Side-chain swaps in a minibinder against a halobacterial acyl dehydratase

An exposed strand edge flanked by helices and loops poses a mixed chemical problem: a binder must satisfy backbone hydrogen-bonding groups while fitting its side chains among aromatic, polar and charged neighbours. The target here, an acyl dehydratase from Halobacteria, presents such a site to a 63-residue minibinder. All structures and binding outcomes below are computed, and none has been checked by experiment.

Target sequence: MTLTRQLGEDEADQFAKITSDTNALHLNEEFAARTRFGGRILHGTLVAGLISAALAAFPGMTIYLDQHLEFVAPASMGDTYTARCTVVDELAKGRYRVSTRVENGDGDIVVQGTATILIDEMPTQT

Starting binder sequence: MKLKIELIKVEEDEDTPYGEARIVDEDGEEVFSASLRFPFGGVSAKQEILAFLRALKLAIENN

In silico complex, binder last:
Amino acid sequence: MTLTRQLGEDEADQFAKITSDTNALHLNEEFAARTRFGGRILHGTLVAGLISAALAAFPGMTIYLDQHLEFVAPASMGDTYTARCTVVDELAKGRYRVSTRVENGDGDIVVQGTATILIDEMPTQT
Amino acid sequence: MKLKIELIKVEEDEDTPYGEARIVDEDGEEVFSASLRFPFGGVSAKQEILAFLRALKLAIENN
């Protein structure tokens, strides 16, 4: 499953409000310009949020059980990000290990890791 | 709202910040767990893991 989205200032501001991660590196251009990054970067975990959205797109009722991530590169403000989730193992009936990654617009990996999901195919009630 | 975030492990002193935490329900049963590693440093593992889990907690509560 893949999901592609552009992430910029509006998304960073809303994420900071929801999560209380208000680090100036993500929110203040003047501050960020003086860092080794040369400008603002997205919250790594905001970018990783695309993974949960892509996992929810698997057919059936998806239950998100765990996530392990490495943030291997900073994520530039305003770039396009693609989450890619691929089942790599079946641990038990309906329980899967999923390779999860996010790539920037140039195809470089910024986040990588694994998730465990449980898929239940049958809705039983409204 | 009945979910809580519990920090399991936070390492800020390493070259690679690391955070491990979980979300539990009101009975103390784990509903989600995560670990985040930041090989470049320059970020707070605690702030990042809490940001991640707070977003997921809201998503779970709103479904």

In the starting model, the binder's third strand pairs with the target through backbone hydrogen bonds from binder Ser33, Ser35 and Arg37. The following loop reaches target Arg36 and Val72 to Pro74, and the binder helix lies against target Phe15, Thr19 and Thr45. Each variant is compared with the baseline, the best design so far, which is initially the starting sequence.

Leu36Met, in the binder's pairing strand, is flagged as probably indistinguishable from the baseline in predicted binding. Methionine rests against target Leu69 and Phe71 as leucine does, suggesting that either flexible hydrophobic chain can cover this patch. Leu36 stays.

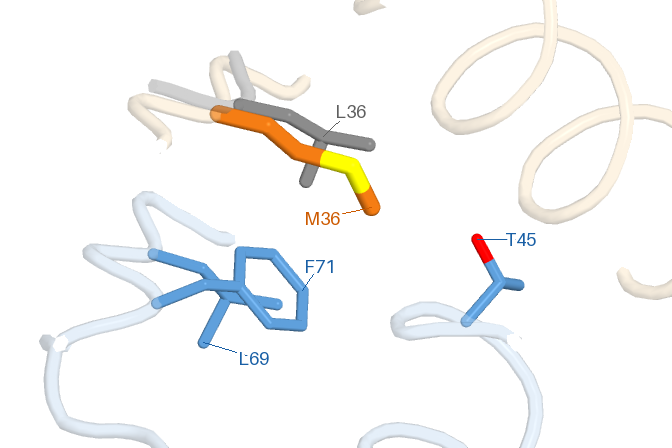
Leu36Met near target Thr45, Leu69 and Phe71, with the old side chain in gray, the new one in orange and target residues in blue. Only one of the repeated predictions is pictured each time, with dashes for its possible hydrogen bonds; the discussion ignores those that don't recur across predictions.

With Ser33Met, predicted binding stays put. This strand position keeps its backbone hydrogen bonds to target Leu65 and Gln67, and the longer side chain also reaches target His68. The added contact brings no evident benefit, and serine is retained.

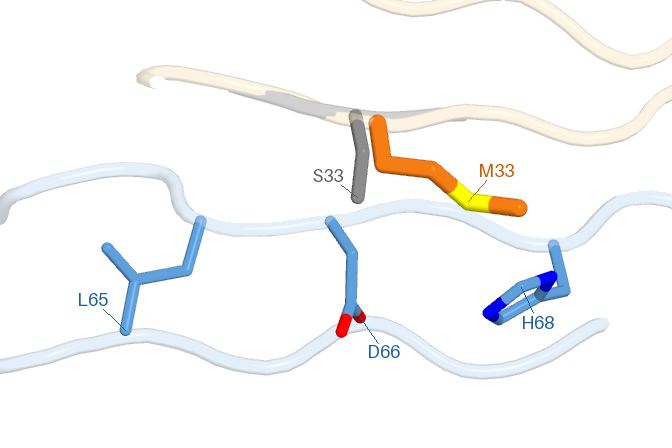
Ser33Met with target Leu65, Asp66 and His68.

For the Phe40Ile variant, modelled binding is on par with the baseline. Both loop residues lie against target Val72, Ala73 and Pro74 and bond through their backbone to target Arg36. An aromatic ring therefore seems unnecessary for covering this nonpolar surface, but the swap is not adopted.

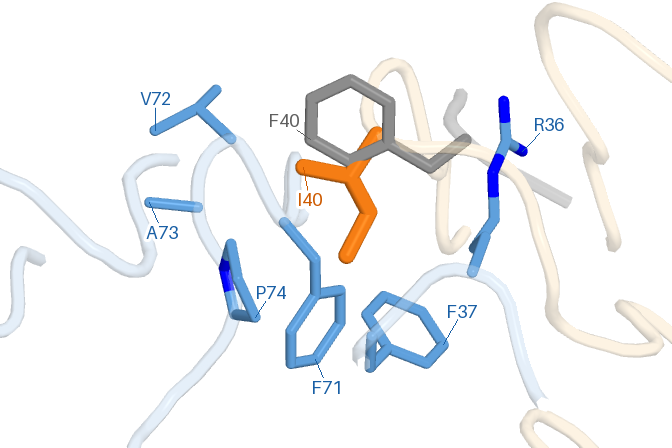
Phe40Ile with target Arg36, Phe37 and Phe71 to Pro74.

Ser33Asn registers as probably no different from the baseline in computed affinity. The backbone bonds to target Leu65 and Gln67 persist. Since serine, methionine and asparagine fare alike, the position appears to contribute mainly through its backbone, and Ser33 remains.

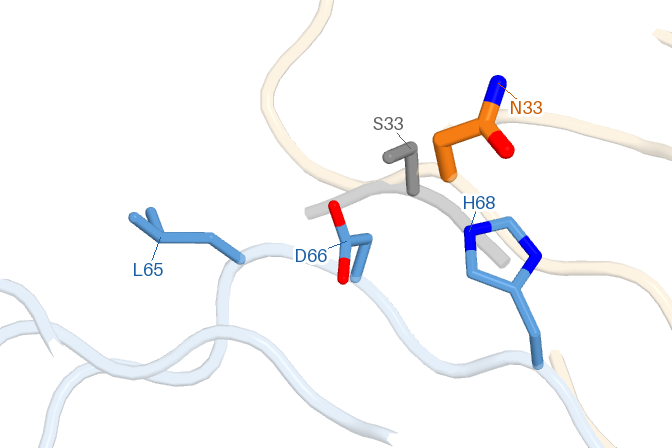
Ser33Asn beside target Leu65, Asp66 and His68.

With Arg37His, expected binding holds level. Histidine preserves the strand pairing with target Leu69 and Phe71 but gives up arginine's contact and salt bridge with target Glu70. A new salt bridge between binder Asp15 and target Arg36 may offset that loss. The baseline keeps Arg37.

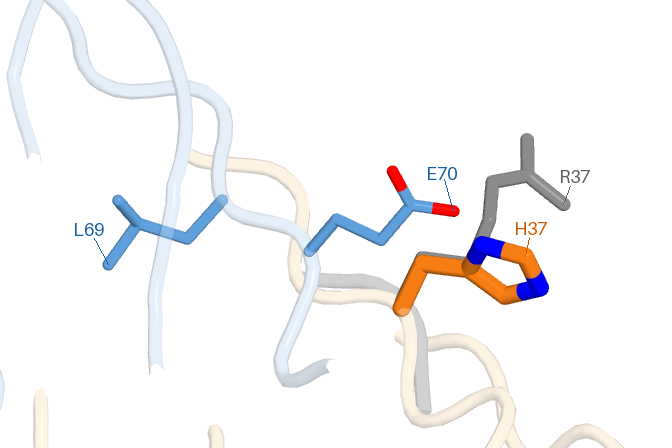
Arg37His with target Leu69 and Glu70.

The Gly41Thr variant has weaker predicted binding than the baseline. Glycine only grazes target Arg36, whereas threonine hydrogen-bonds to it. However, binder Phe40 loses its backbone bond to that arginine and its contact with target Val72, which binder Pro39 now meets. A branched residue may distort a loop that relies on glycine's flexibility, and the swap is dropped.

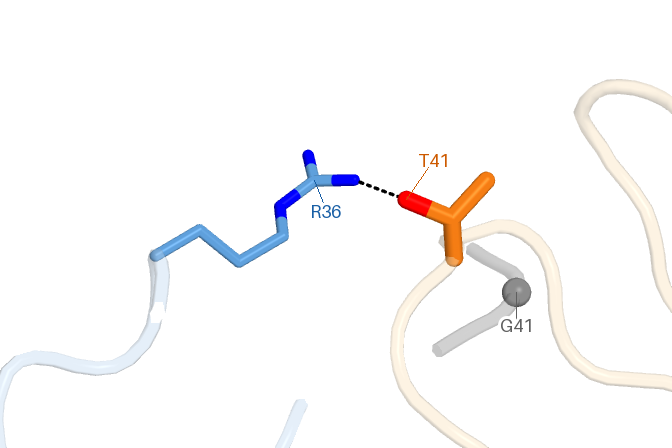
Gly41Thr beside target Arg36.

Phe52Gln, in the binder helix, is flagged by the prediction as probably looser than the baseline. Phenylalanine sits against target Thr45 and Gln67; glutamine still meets the threonine and forms a hydrogen bond to Gln67. That bond apparently does not repay the loss of a broad nonpolar ring, so Phe52 stays.

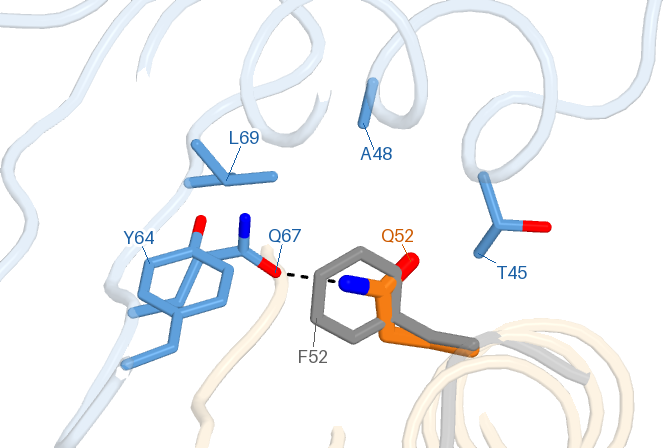
Phe52Gln among target Thr45, Ala48, Tyr64, Gln67 and Leu69.

With Glu48Ser, predicted binding goes up. Glutamate on the binder helix places a negative charge close to target Asp21, while the small, neutral serine makes only marginal contact with target Asp21 and Thr45. The gain most plausibly comes from relief of charge repulsion. Ser48 enters the baseline.

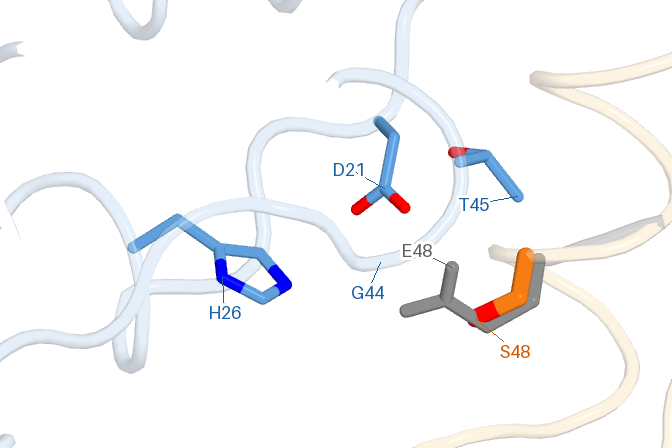
Glu48Ser with target Asp21, His26, Gly44 and Thr45.

For Leu36Val, modelled binding is weaker than that of the new baseline. Valine still touches target Leu69 and Phe71, and binder Phe52 gains contact with Leu69. Yet binder Arg37 loses its packing against target Glu70, binder Pro39 parts from target Phe71, and binder Phe40 loses its backbone bond to target Arg36. The shorter, beta-branched side chain may shift the end of the strand and the adjoining loop. Leucine is kept.

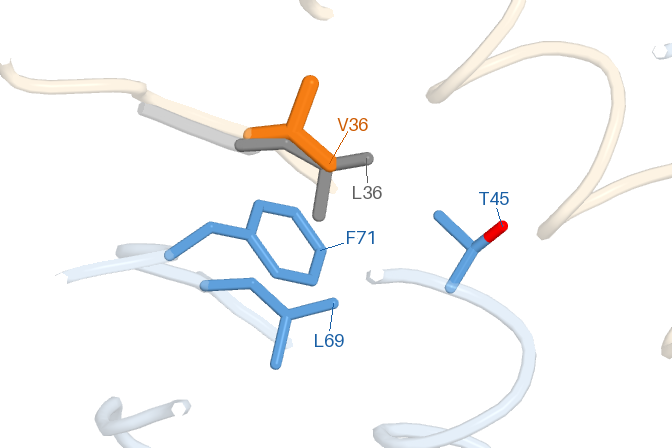
Leu36Val with target Thr45, Leu69 and Phe71.

Leu56Gln comes out as probably tighter than the baseline in the prediction. Both helix residues lie against target Tyr64, and binder Phe52 now also reaches target Leu69. An amide may suit a partly exposed spot beside a tyrosine better than a hydrocarbon does, although the contacts at this position do not explain the gain. Gln56 is carried forward with Ser48.

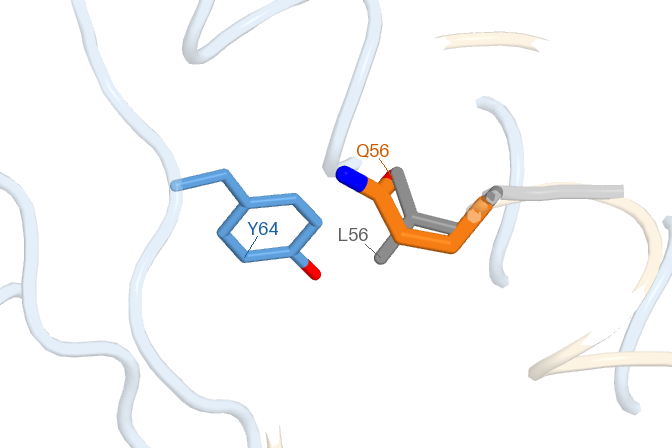
Leu56Gln beside target Tyr64.

With Gly42Met, computed binding goes down. Glycine scarcely reaches target Leu25, Arg36 and Phe37, whereas methionine settles against target Thr35, Arg36 and Phe37. Meanwhile, binder Val43 loses its packing with target Phe37, as does binder Gln47 with target Asn23. The added bulk seems to displace useful neighbours, and Gly42 remains.

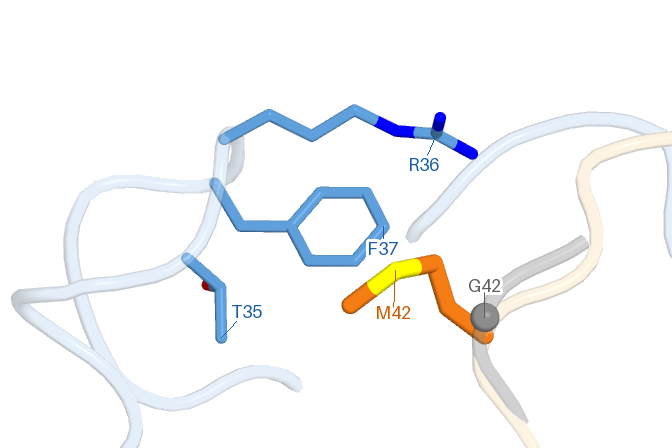
Gly42Met with target Thr35, Arg36 and Phe37.

Leu36Val, assessed now with Gln56 present, has weaker predicted binding than the baseline. Its own contacts with target Leu69 and Phe71 survive, and binder Pro39 picks up target Val72. Binder Phe40, however, loses target Phe71 and Val72 along with its backbone bond to target Arg36. This again points to an indirect cost in the loop, and leucine stays.

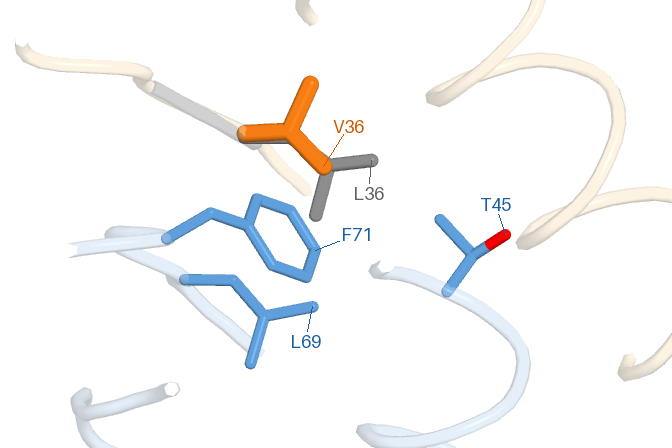
Leu36Val near target Thr45, Leu69 and Phe71.

Pro39Lys is flagged as probably tighter than the baseline in modelled binding. Proline leans on target Glu70 and Phe71. Lysine keeps both contacts, extends to target Val72, and adds a salt bridge to Glu70 and a backbone-to-backbone hydrogen bond with Phe71. Unlike proline, it offers a positive charge and a backbone amide hydrogen, which likely lets the strand pairing continue into the loop. These gains appear to outweigh losing the contact of binder Leu36 with target Leu69 and the backbone bond of binder Phe40 to target Arg36. Lys39 joins the baseline.

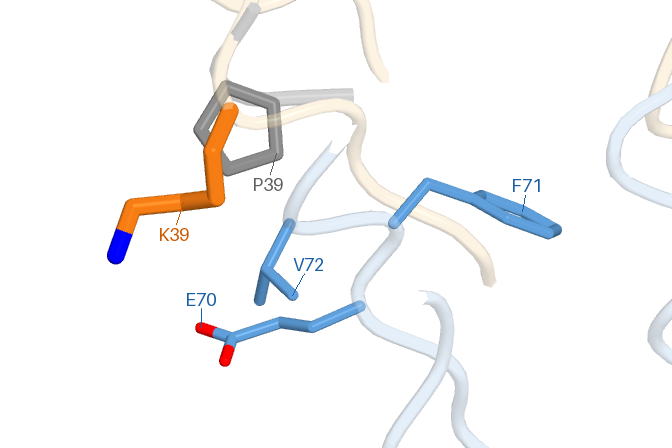
Pro39Lys with target Glu70, Phe71 and Val72.

With Phe40Trp, predicted binding falls. Tryptophan retains target Phe37 and Val72 to Pro74, adds target Ile41, and trades packing against target Phe71 for a hydrogen bond to its backbone. Elsewhere, binder Leu36 regains target Leu69 and the backbone of binder Gly41 bonds to target Arg36. Against this, binder Val43 leaves target Phe37 and binder Gln47 loses its hydrogen bond to target Asn23. The larger ring may unsettle the loop's approach to the helix, and Phe40 is retained.

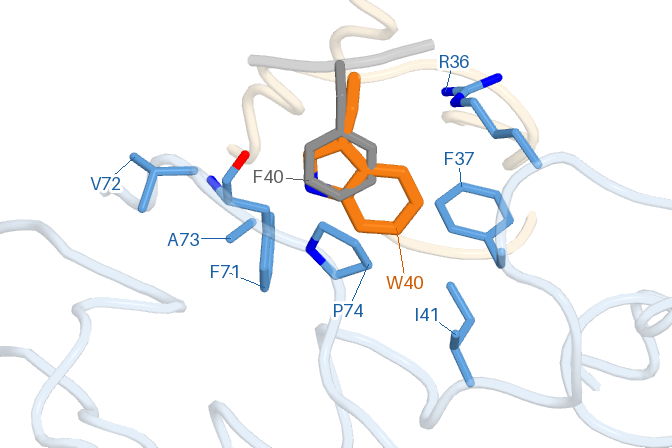
Phe40Trp among target Arg36, Phe37, Ile41 and Phe71 to Pro74.

For Leu36Val in the presence of Lys39, expected binding is on par with the baseline. Leucine here meets only target Phe71, while valine also meets target Leu69. This baseline already lacks the bond from binder Phe40 to target Arg36 that valine previously disrupted, which may be why the penalty disappears. Leu36 stays.

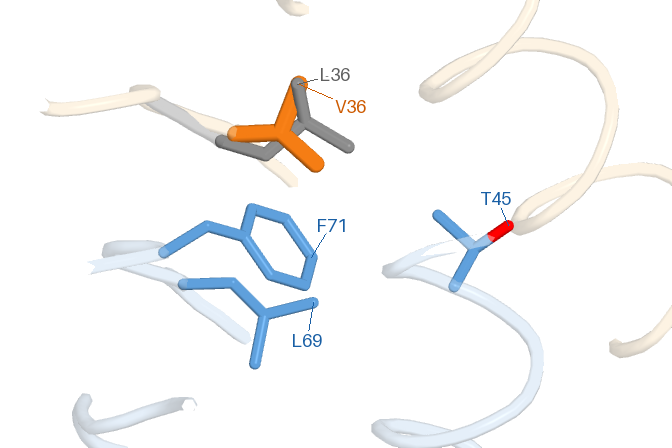
Leu36Val alongside target Thr45, Leu69 and Phe71.

Gln56Phe registers as probably looser than the baseline in the prediction. Both side chains touch target Tyr64, so the contacts leave the difference unexplained. Because glutamine outranks both leucine and phenylalanine, a preference for polarity is a reasonable inference. Gln56 is kept.

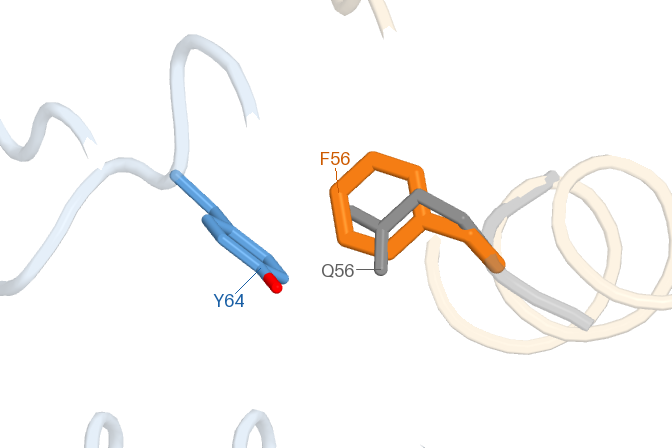
Gln56Phe beside target Tyr64.

The best design overall combines Pro39Lys, Glu48Ser and Leu56Gln. Its predicted binding is far better than that of the start, and its interface is modelled with confidence.

Final binder sequence: MKLKIELIKVEEDEDTPYGEARIVDEDGEEVFSASLRFKFGGVSAKQSILAFLRAQKLAIENN

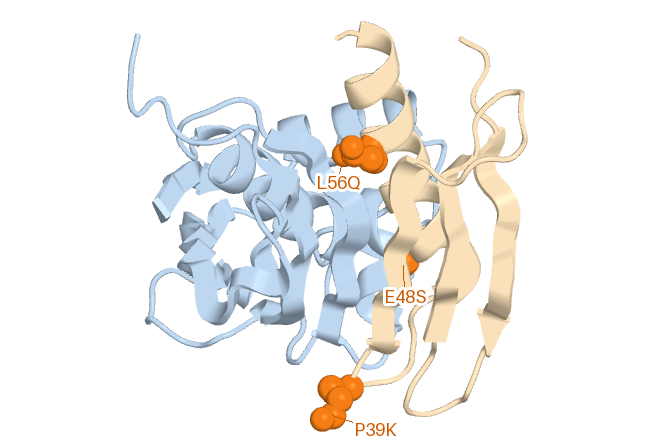
The whole final complex, with the target in pale blue, the binder in pale orange and the side chains from Pro39Lys, Glu48Ser and Leu56Gln as orange spheres.

Against this target, the predictions favor a binder strand that pairs with target Leu65 to Phe71 through binder positions 33, 35 and 37, extended by a lysine at 39 that also engages target Glu70. Binder position 33 tolerates varied side chains, and 37 accepts histidine. Position 36 suits leucine or methionine, with valine tolerated only once Lys39 is present. Binder Phe32, Phe38, Ala51 and Arg54 supply further contacts, though their preferences are untested.

In the binder loop, the predictions favor a hydrophobic residue such as phenylalanine or isoleucine at 40 and glycine at 41 and 42, leaving binder Val43 and Gln47 free to meet target Phe37 and Asn23. On the binder helix, they favor a small neutral residue at 48, phenylalanine at 52 and the polar glutamine at 56. They disfavor negative charge near target Asp21, extra bulk at binder positions 40 to 42, glutamine at 52 and large hydrophobic side chains at 56.